# Minibinder mutations against a flavodoxin-like domain-containing protein

Target, a flavodoxin-like domain-containing protein from Geodermatophilaceae: MSRPRVLVTYASRHGSTRELAEALARELVESPTGRRADLFAAALPAESHPDPAAWDAVVLGSAVYAGRWLPPARDLATRCAGTLRRRPVWLFSSGPIGDPPYPPDEPEDAASLTALLAPRGHRVLPGRLDRSLLGFAERAVVTAMRAPVGDFRDWDGLREWAGEIATALAETPVTAPPGPSSGS

Starting binder and first parent sequence: LTVPMTYAEAKDMLDYLAYWPGRRYVIYDERGRELSRYDSNRDRYRDRPRVDAYPRGGRVTFRNVPPN

Folding the sequences together gives this model.
């Protein structure tokens, strides 16, 4: 019996986005719909070069710096665009901090990534600013800017989104007949 | 507050915080020339260098500037 296989792949600099990706993979499996479908999910860093062709669906995300995704995630998107366009894809961007998390808007890269990948959705996820993971000069900037320190991630919202993804996959179990590889 | 650093250090952390509202900062070169500034308006991630390029290892100072 074939179980749906979902790749959650990500680029992260300080670990916050990695933890979100790992939690998303767990929440996909543990969702009511994921359990019924015997869904399999794994979180793999984009720099490990996971092969999207080995998966039924992909969630691809990145931490955001100056409105842009980190290079490993952008490189995977560009290199694997053909494969990604032929299967269900969701995107996430992680970075907003503060209460409420700011900024709420999609990053500058969102339009080009949407055009490239034709994703089913793109979620902006709040992040974390942990001074203990910063170097000396970085800490000085954080202090001078009075940036909010804390963990602003919305774990309940992540669980809800995982359920939405799992439901979307179950409602269209016709995942990628091989036809696209012959006609495109 | 004036903090000496490399241009790469300043830019990477300021890019992480680029959208933090209510803040203004300036980055200066060793001679006090303004290289870059962040303004808290709607184009806040448009921190644009006043010069086309500056070496990533070049020495700079960061200064936060109170609103107005």
């Amino acid at each position: 019996m074939s179980r749906p296989r979902v790749l959650v792949t990500y680029a992260s600099r300080h670990g916050s986005t990695r933890e979100l990706a790992e939690a998303l993979a767990r929440e996909l499996v543990e969702s009511p719909t994921g359990r019924r479908a015997d869904l399999f999910a794994a979180a793999l860093p984009a720099e490990s070069h996971p092969d999207p062709a080995a998966w039924d669906a992909v969630v691809l995300g990145s931490a955001v710096y100056a409105g842009r995704w980190l290079p490993p995630a952008r490189d995977l998107a560009t290199r694997c665009a053909g494969t990604l366009r032929r299967r269900p894809v969701w995107l996430f961007s992680s970075g907003p901090i503060g209460d409420p998390p700011y900024p709420p808007d999609e990053p500058e890269d969102a339009a080009s990534l949407t055009a490239l990948l034709a994703p089913r959705g793109h979620r902006v996820l709040p992040g974390r600013l942990d001074r203990s993971l910063l170097g000396f000069a970085e800490r000085a900037v954080v202090t001078a800017m009075r940036a909010p320190v804390g963990d602003f991630r919305d774990w309940d919202g992540l669980r809800e989104w995982a359920g939405e993804i799992a439901t979307a996959l179950a409602e269209t179990p016709v995942t990628a007949p091989p036809g696209p590889s012959s006609g495109s | 507050l004036t903090v000496p650093m490399t241009y790469a250090e300043a830019k990477d952390m300021l890019d992480y915080l680029a959208y933090w509202p209510g803040r203004r900062y300036v980055i200066y070169d060793e001679r006090g020339r303004e290289l870059s500034r962040y303004d808290s308006n709607r184009d806040r991630y448009r921190d644009r260098p006043r010069v086309d390029a500056y070496p990533r290892g070049g020495r700079v100072t960061f200064r936060n500037v109170p609103p107005n």

The structures and binding effects described here, however plausible, are computed rather than measured.

## R23->F, P66->N

Once R23->F and P66->N are introduced, predicted binding weakens. In the parent sequence, R23 hydrogen-bonds to the backbone of target M145 and R146, despite the nearby like charge, while binder P66 has no lasting contact. Phenylalanine cannot make those bonds, but the variant has no reliable modelled complex, so the cause stays open.

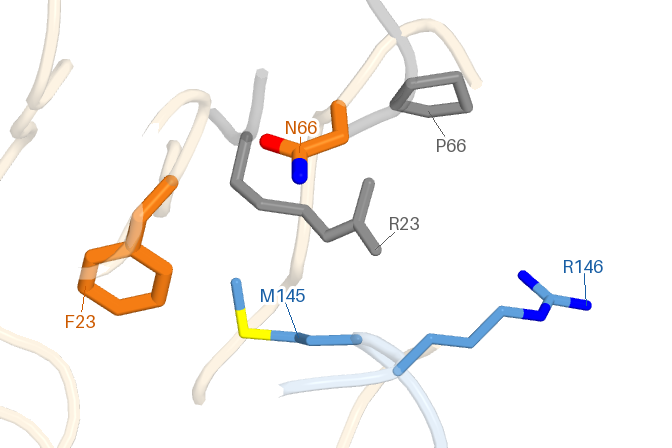
R23->F and P66->N with target M145 and R146; old side chains are gray, new ones orange and target residues blue. The close-ups each come from a single predicted structure, whose polar contacts are dashed; the text goes by what most predictions agree on, which may be fewer bonds.

## L1->Y, D12->W, L14->V

L1->Y, D12->W and L14->V, applied together, yield a looser predicted binder. Binder L1 and D12 only graze the target, whereas L14 rests on target V141 and M145. The variant's placement is uncertain; added aromatic bulk or valine's shorter reach could be responsible.

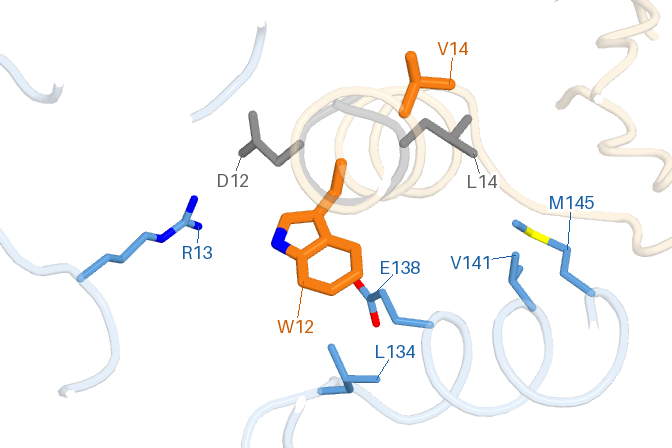
D12->W and L14->V with target R13, V141 and M145.

## Y19->F, L35->I

Against the target, the Y19->F, L35->I form is predicted to perform worse than the parent sequence. Binder Y19 lies against target G67 and P103 and hydrogen-bonds to the former's backbone; binder L35 has no stable contact. Phenylalanine lacks the bonding hydroxyl, but without a dependable structure neither mutation can be blamed.

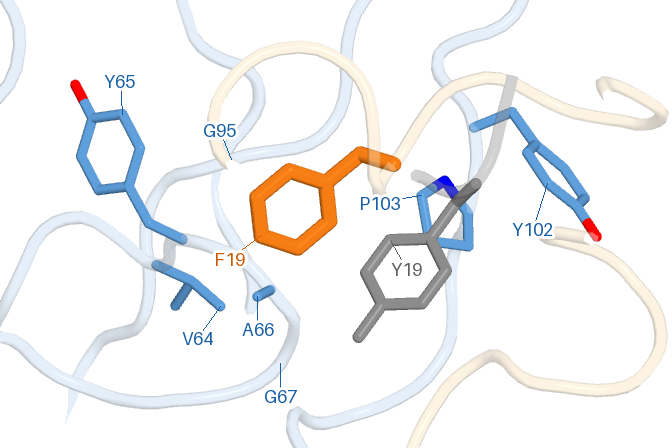
Y19->F with target G67, Y102 and P103.

## Y19->W, N64->P

Incorporating Y19->W and N64->P is expected to reduce affinity. The original residues hydrogen-bond to the backbone of target G67 and A144, respectively. A larger ring and a proline might disturb both bonds, though how this variant sits is unresolved.

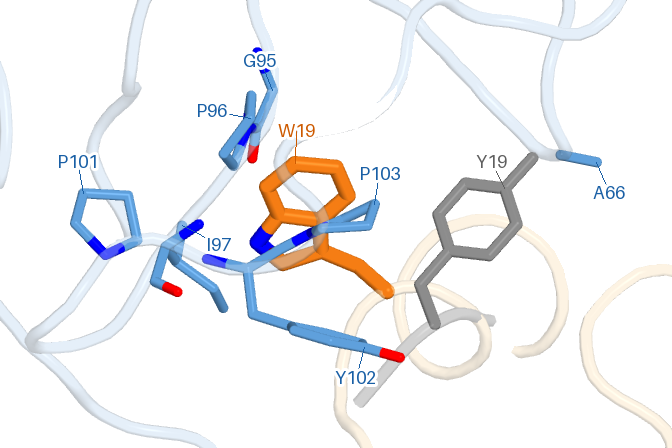
Y19->W, overlaid on the parent's pose, with target G95, Y102 and P103.

## M13->Y, L14->F, D15->A, R23->K

With M13->Y, L14->F, D15->A and R23->K in place, predicted binding is weaker than for the parent sequence. Binder M13 and L14 meet the target helix around V141, binder D15 touches target Y65 and A66, and binder R23 bonds to target backbone. Two new rings may crowd that helix, but no trustworthy complex emerges to show it.

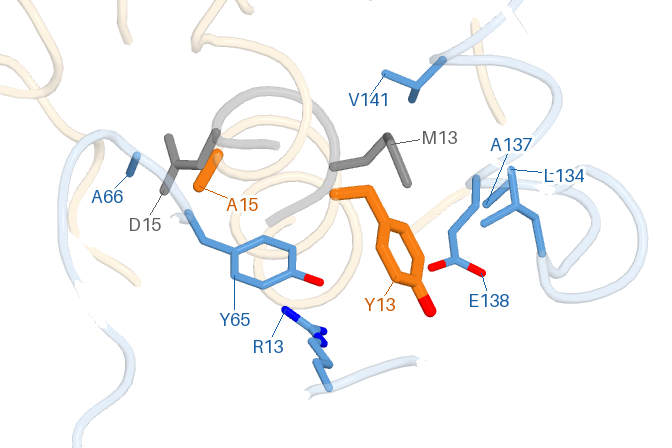
M13->Y and D15->A with target Y65, A66, E138 and V141.

## D15->I, L17->N, Y45->H

Once D15->I, L17->N and Y45->H are introduced, the design becomes a weaker predicted binder, with no settled position on the target. Binder L17 sits against target V142, M145 and A147, a nonpolar patch that probably suits asparagine poorly. Changing binder D15 beside target A66 may also matter, while binder Y45 only brushes target E108.

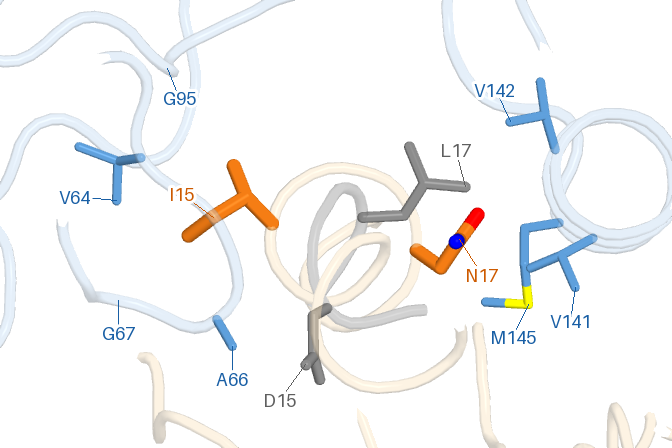
L17->N and D15->I with target A66, V142 and M145.

## M13->W, D15->M

Applying M13->W and D15->M loosens modelled binding and leaves the binder's orientation unclear. Binder M13 fits among target L134, E138, V141 and V142, where tryptophan may be too bulky. Binder D15 bonds to target A66 through its backbone, which methionine could in principle preserve.

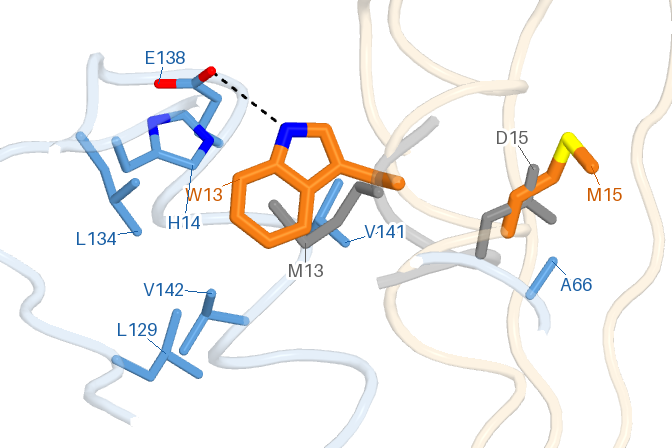
M13->W and D15->M with target A66, L134, E138 and V141.

## E9->R, L17->Q, W20->F

The E9->R, L17->Q, W20->F form performs worse than the parent sequence in prediction. Binder E9 scarcely reaches target A137, but binder L17 and W20 cover nonpolar surface around target A147. A polar amide and a smaller ring may cover it less well, although the variant cannot be placed reliably.

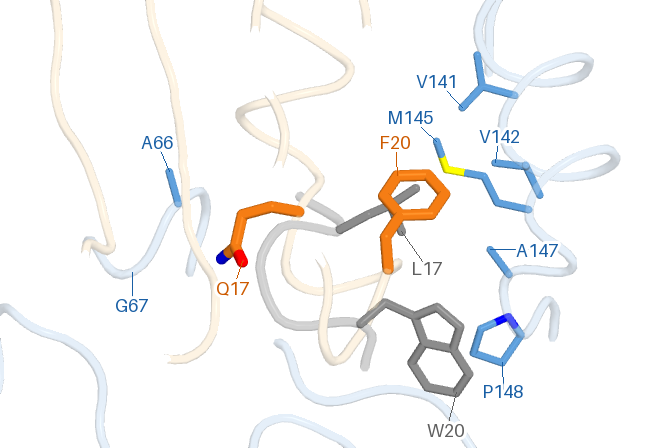
W20->F and L17->Q with target M145, A147 and P148.

## L14->A, D15->P, R44->I, N64->H

Incorporating L14->A, D15->P, R44->I and N64->H lowers predicted affinity, and no convincing complex results. Alanine shortens a side chain touching target V141 and M145, and proline may distort the binder helix beside target A66. Binder N64's bond to target A144 is also at risk, whereas binder R44 has little contact to lose.

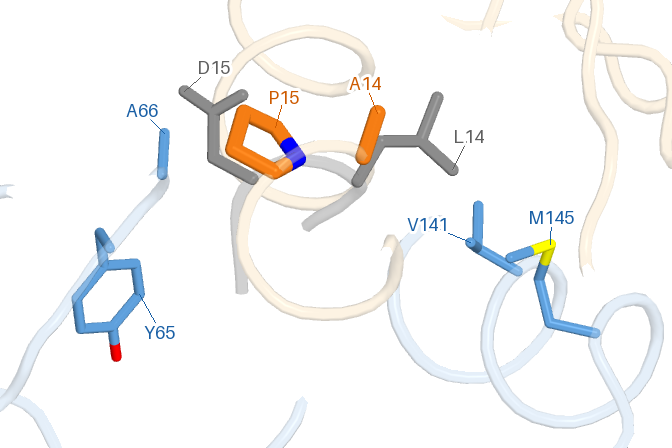
D15->P and L14->A, overlaid on the parent's pose, with target Y65, A66, V141 and M145.

## T6->S, L35->I, S40->R, D43->P

With T6->S, L35->I, S40->R and D43->P in place, computed binding is weaker. None of the original residues steadily touches the target, and the variant's placement is uncertain, so contacts do not explain this. The starting binder remains the parent sequence.

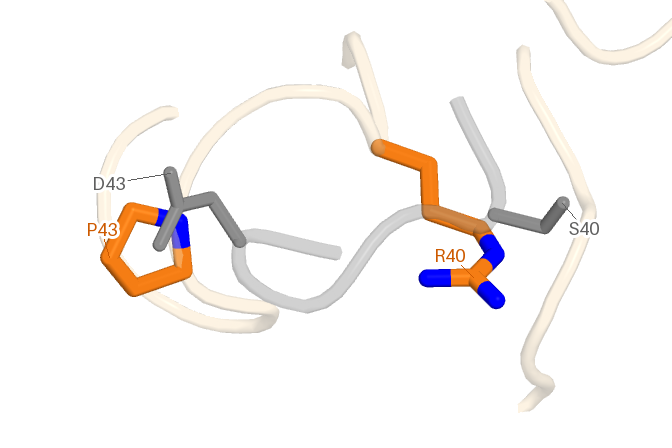
D43->P and S40->R, with no target residue near enough to draw.

## M13->L, Y19->F, P21->I

Once M13->L, Y19->F and P21->I are introduced, the design becomes a far tighter predicted binder and the new parent sequence. All three lie in the binder helix. L13 keeps contact with target E138 and V141 but releases target L134 and V142. F19 gives up the hydrogen bond and lies against target V64, G67 and P107. Where P21 touches target Y102, I21 reaches target I97, M145 and A147.

Elsewhere, binder L1 and V3 gain contacts on the target helix, while binder M5, L14 and L17 lose some. Replacing proline may regularize the binder helix while adding nonpolar surface, but no mutation is isolated. Y19->F also appears in an unfavorable variant with L35->I, so the accompanying mutations matter.

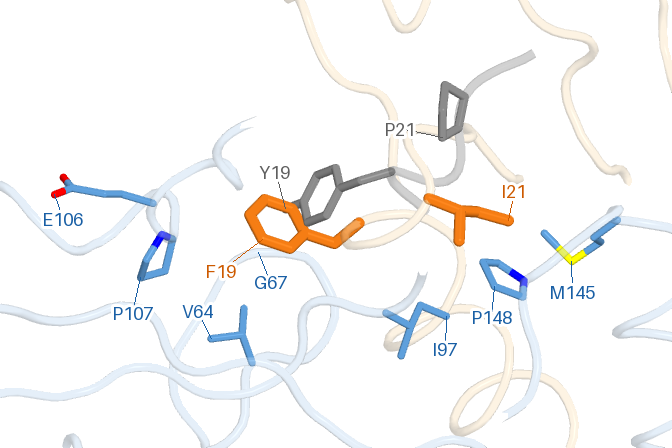
Y19->F and P21->I with target V64, G67, I97, P107 and M145.

## R23->F, S40->P, N41->D, D43->R

R23->F, S40->P, N41->D and D43->R, applied to this binder, yield tighter predicted binding and are carried forward. Binder R23 by now only leans on target M145, and phenylalanine keeps that contact with a ring well suited to methionine. Having no hydrogen bonds to the target left to lose here may explain the contrast with the earlier R23->F variant.

The other three loop positions make no lasting contact before or after. Binder V65 and P66 gain contact with target M145 as binder L17 and I21 lose it.

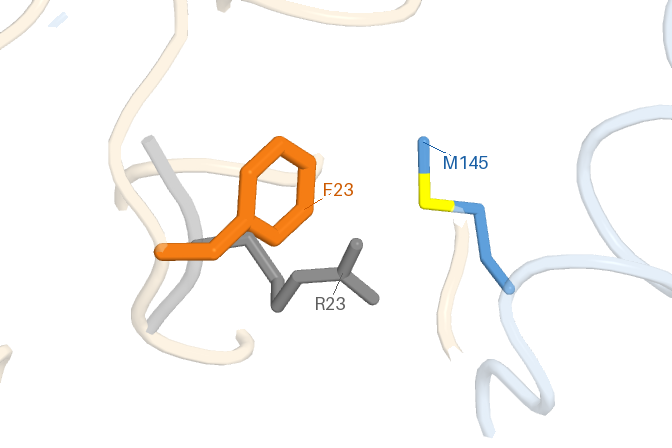
R23->F with target M145.

## D12->E, L14->I, D15->E, I21->P

Against the target, the D12->E, L14->I, D15->E, I21->P form is predicted to perform far worse than the parent sequence. Binder D12 now makes a salt bridge with target R13 and a hydrogen bond with target H14, while binder D15 holds target Y65 and A66. Glutamate keeps the charge but may overshoot these partners. Proline removes the isoleucine touching target I97 and A147; binder L14 has only marginal contact. The variant has no dependable structure to separate these effects.

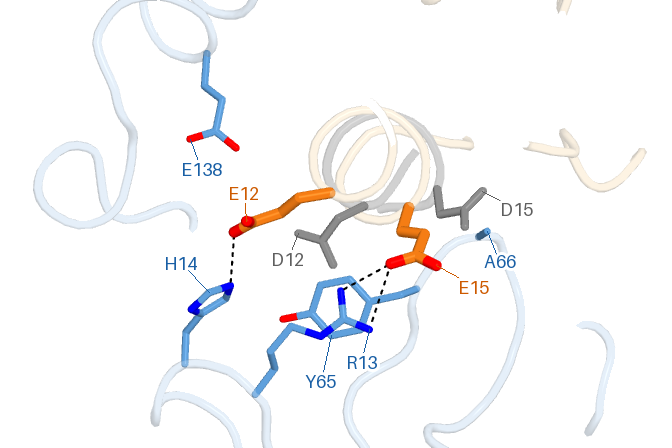
D15->E and D12->E with target R13, H14, Y65 and A66.

## P55->I, P66->N

Incorporating P55->I and P66->N is expected to boost affinity, and both enter the parent sequence. Binder position 55 has no steady contact either way, and N66 trades proline's packing on target M145 for a light touch on target A144 and R146. However, binder R48 gains a hydrogen bond to the backbone of target M145, and binder P67 meets target R146. The benefit may be indirect, since isoleucine generally suits a strand better than proline and asparagine loosens a loop.

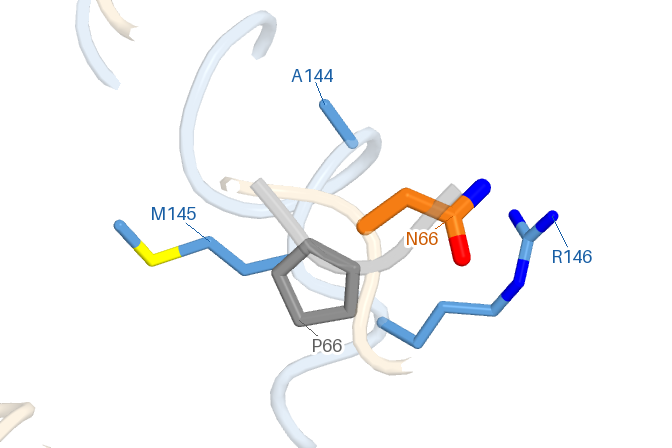
P66->N with target A144, M145 and R146.

## L1->A, R44->M, V65->F

With L1->A, R44->M and V65->F in place, modelled binding is weaker than for the parent sequence. Alanine loses leucine's contact with target V141. Methionine lacks arginine's hydrogen bond to the backbone of target P103 and only skims target Y102 and D105. Phenylalanine fails to keep valine's place on target A144 and M145, and binder P67 also disengages. Any of these losses could contribute.

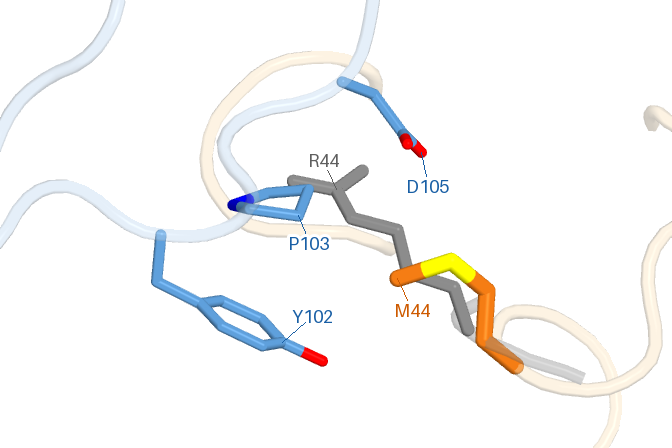
R44->M with target Y102, P103 and D105.

## P4->A, Y16->H, P40->K, V51->N

Once P4->A, Y16->H, P40->K and V51->N are introduced, predicted binding becomes far weaker. Binder Y16 touches target Y65, G95, I97 and L129 and hydrogen-bonds to the glycine's backbone; histidine retains only target Y65. Binder N51 puts a polar group against target M145, and binder R48 loses its bond there.

These changes plausibly outweigh a new salt bridge from binder K40 to target E108. Binder position 4 stays peripheral.

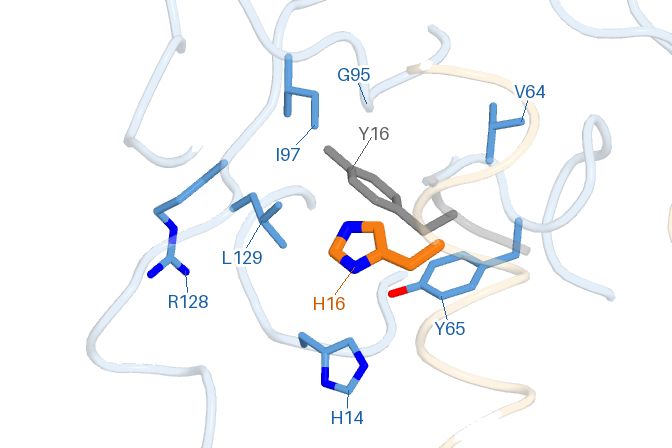
Y16->H with target Y65, G95, I97 and L129.

## F19->G, W20->H

Applying F19->G and W20->H yields a looser predicted binder. Glycine surrenders phenylalanine's contacts with target V64, G67 and D105 through P107, and may destabilize the helix. Binder W20 hydrogen-bonds to the backbone of target V64 and nestles against target S94, G95, P96 and V124, whereas histidine reaches only target G95 and I97. Binder Y16 and I21 lose contacts too, suggesting that the large rings help seat their neighbors.

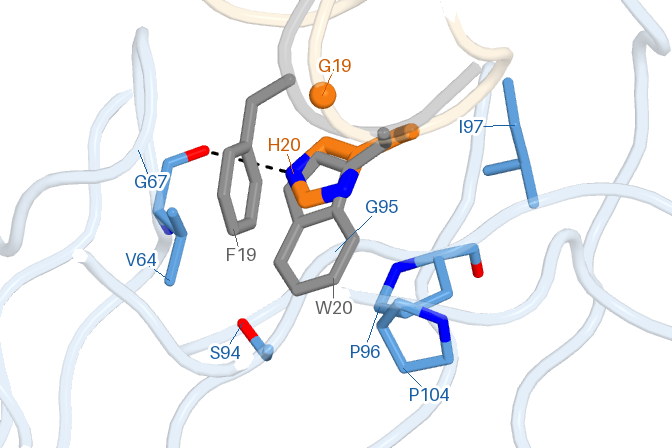
W20->H and F19->G with target V64, G67, S94, G95 and I97.

## The mutations carried forward

The best design, predicted to bind far better than the start and with a confidently modelled interface, carries M13->L, Y19->F, P21->I, R23->F, S40->P, N41->D, D43->R, P55->I and P66->N.

Final sequence: LTVPMTYAEAKDLLDYLAFWIGFRYVIYDERGRELSRYDPDRRRYRDRPRVDAYIRGGRVTFRNVNPN

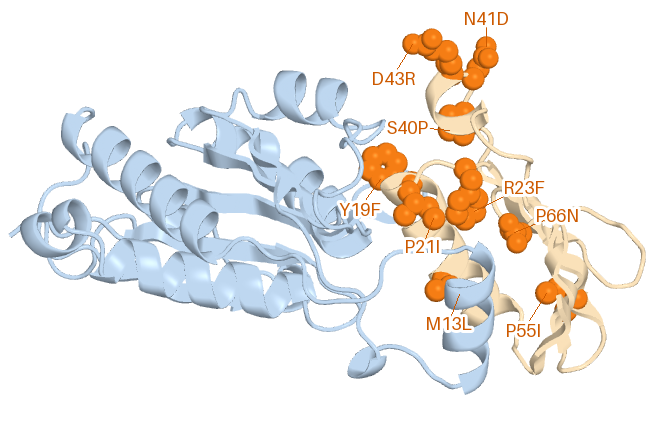
The final complex, with the target pale blue, the binder pale orange and the changed side chains as orange spheres.

## What this target wants

The predictions favor a binder helix with large aromatics, Y16, F19 and W20, against the target surface around V64, G67 and G95. They favor aliphatic side chains beside them, with binder L13 on target V141 and binder I21 on target I97 and A147. Short acids complete this face: binder D12 pairs with target R13 and H14, and binder D15 sits against target A66.

Outside the helix, the favored design surrounds target M145 with nonpolar binder F23, V51, V65 and P67, and keeps binder L1 on target V141. Binder Y38, R42, R44 and Y45 offer polar partners to the acidic target loop around D105 and E108.

Because every variant combines mutations, the cautions are tentative. The predictions disfavor shrinking the helix aromatics, placing bulky rings at binder position 13 or 65, putting proline at 15 or 21, lengthening the two aspartates, and setting polar amides at 17 or 51 against the target's nonpolar surface.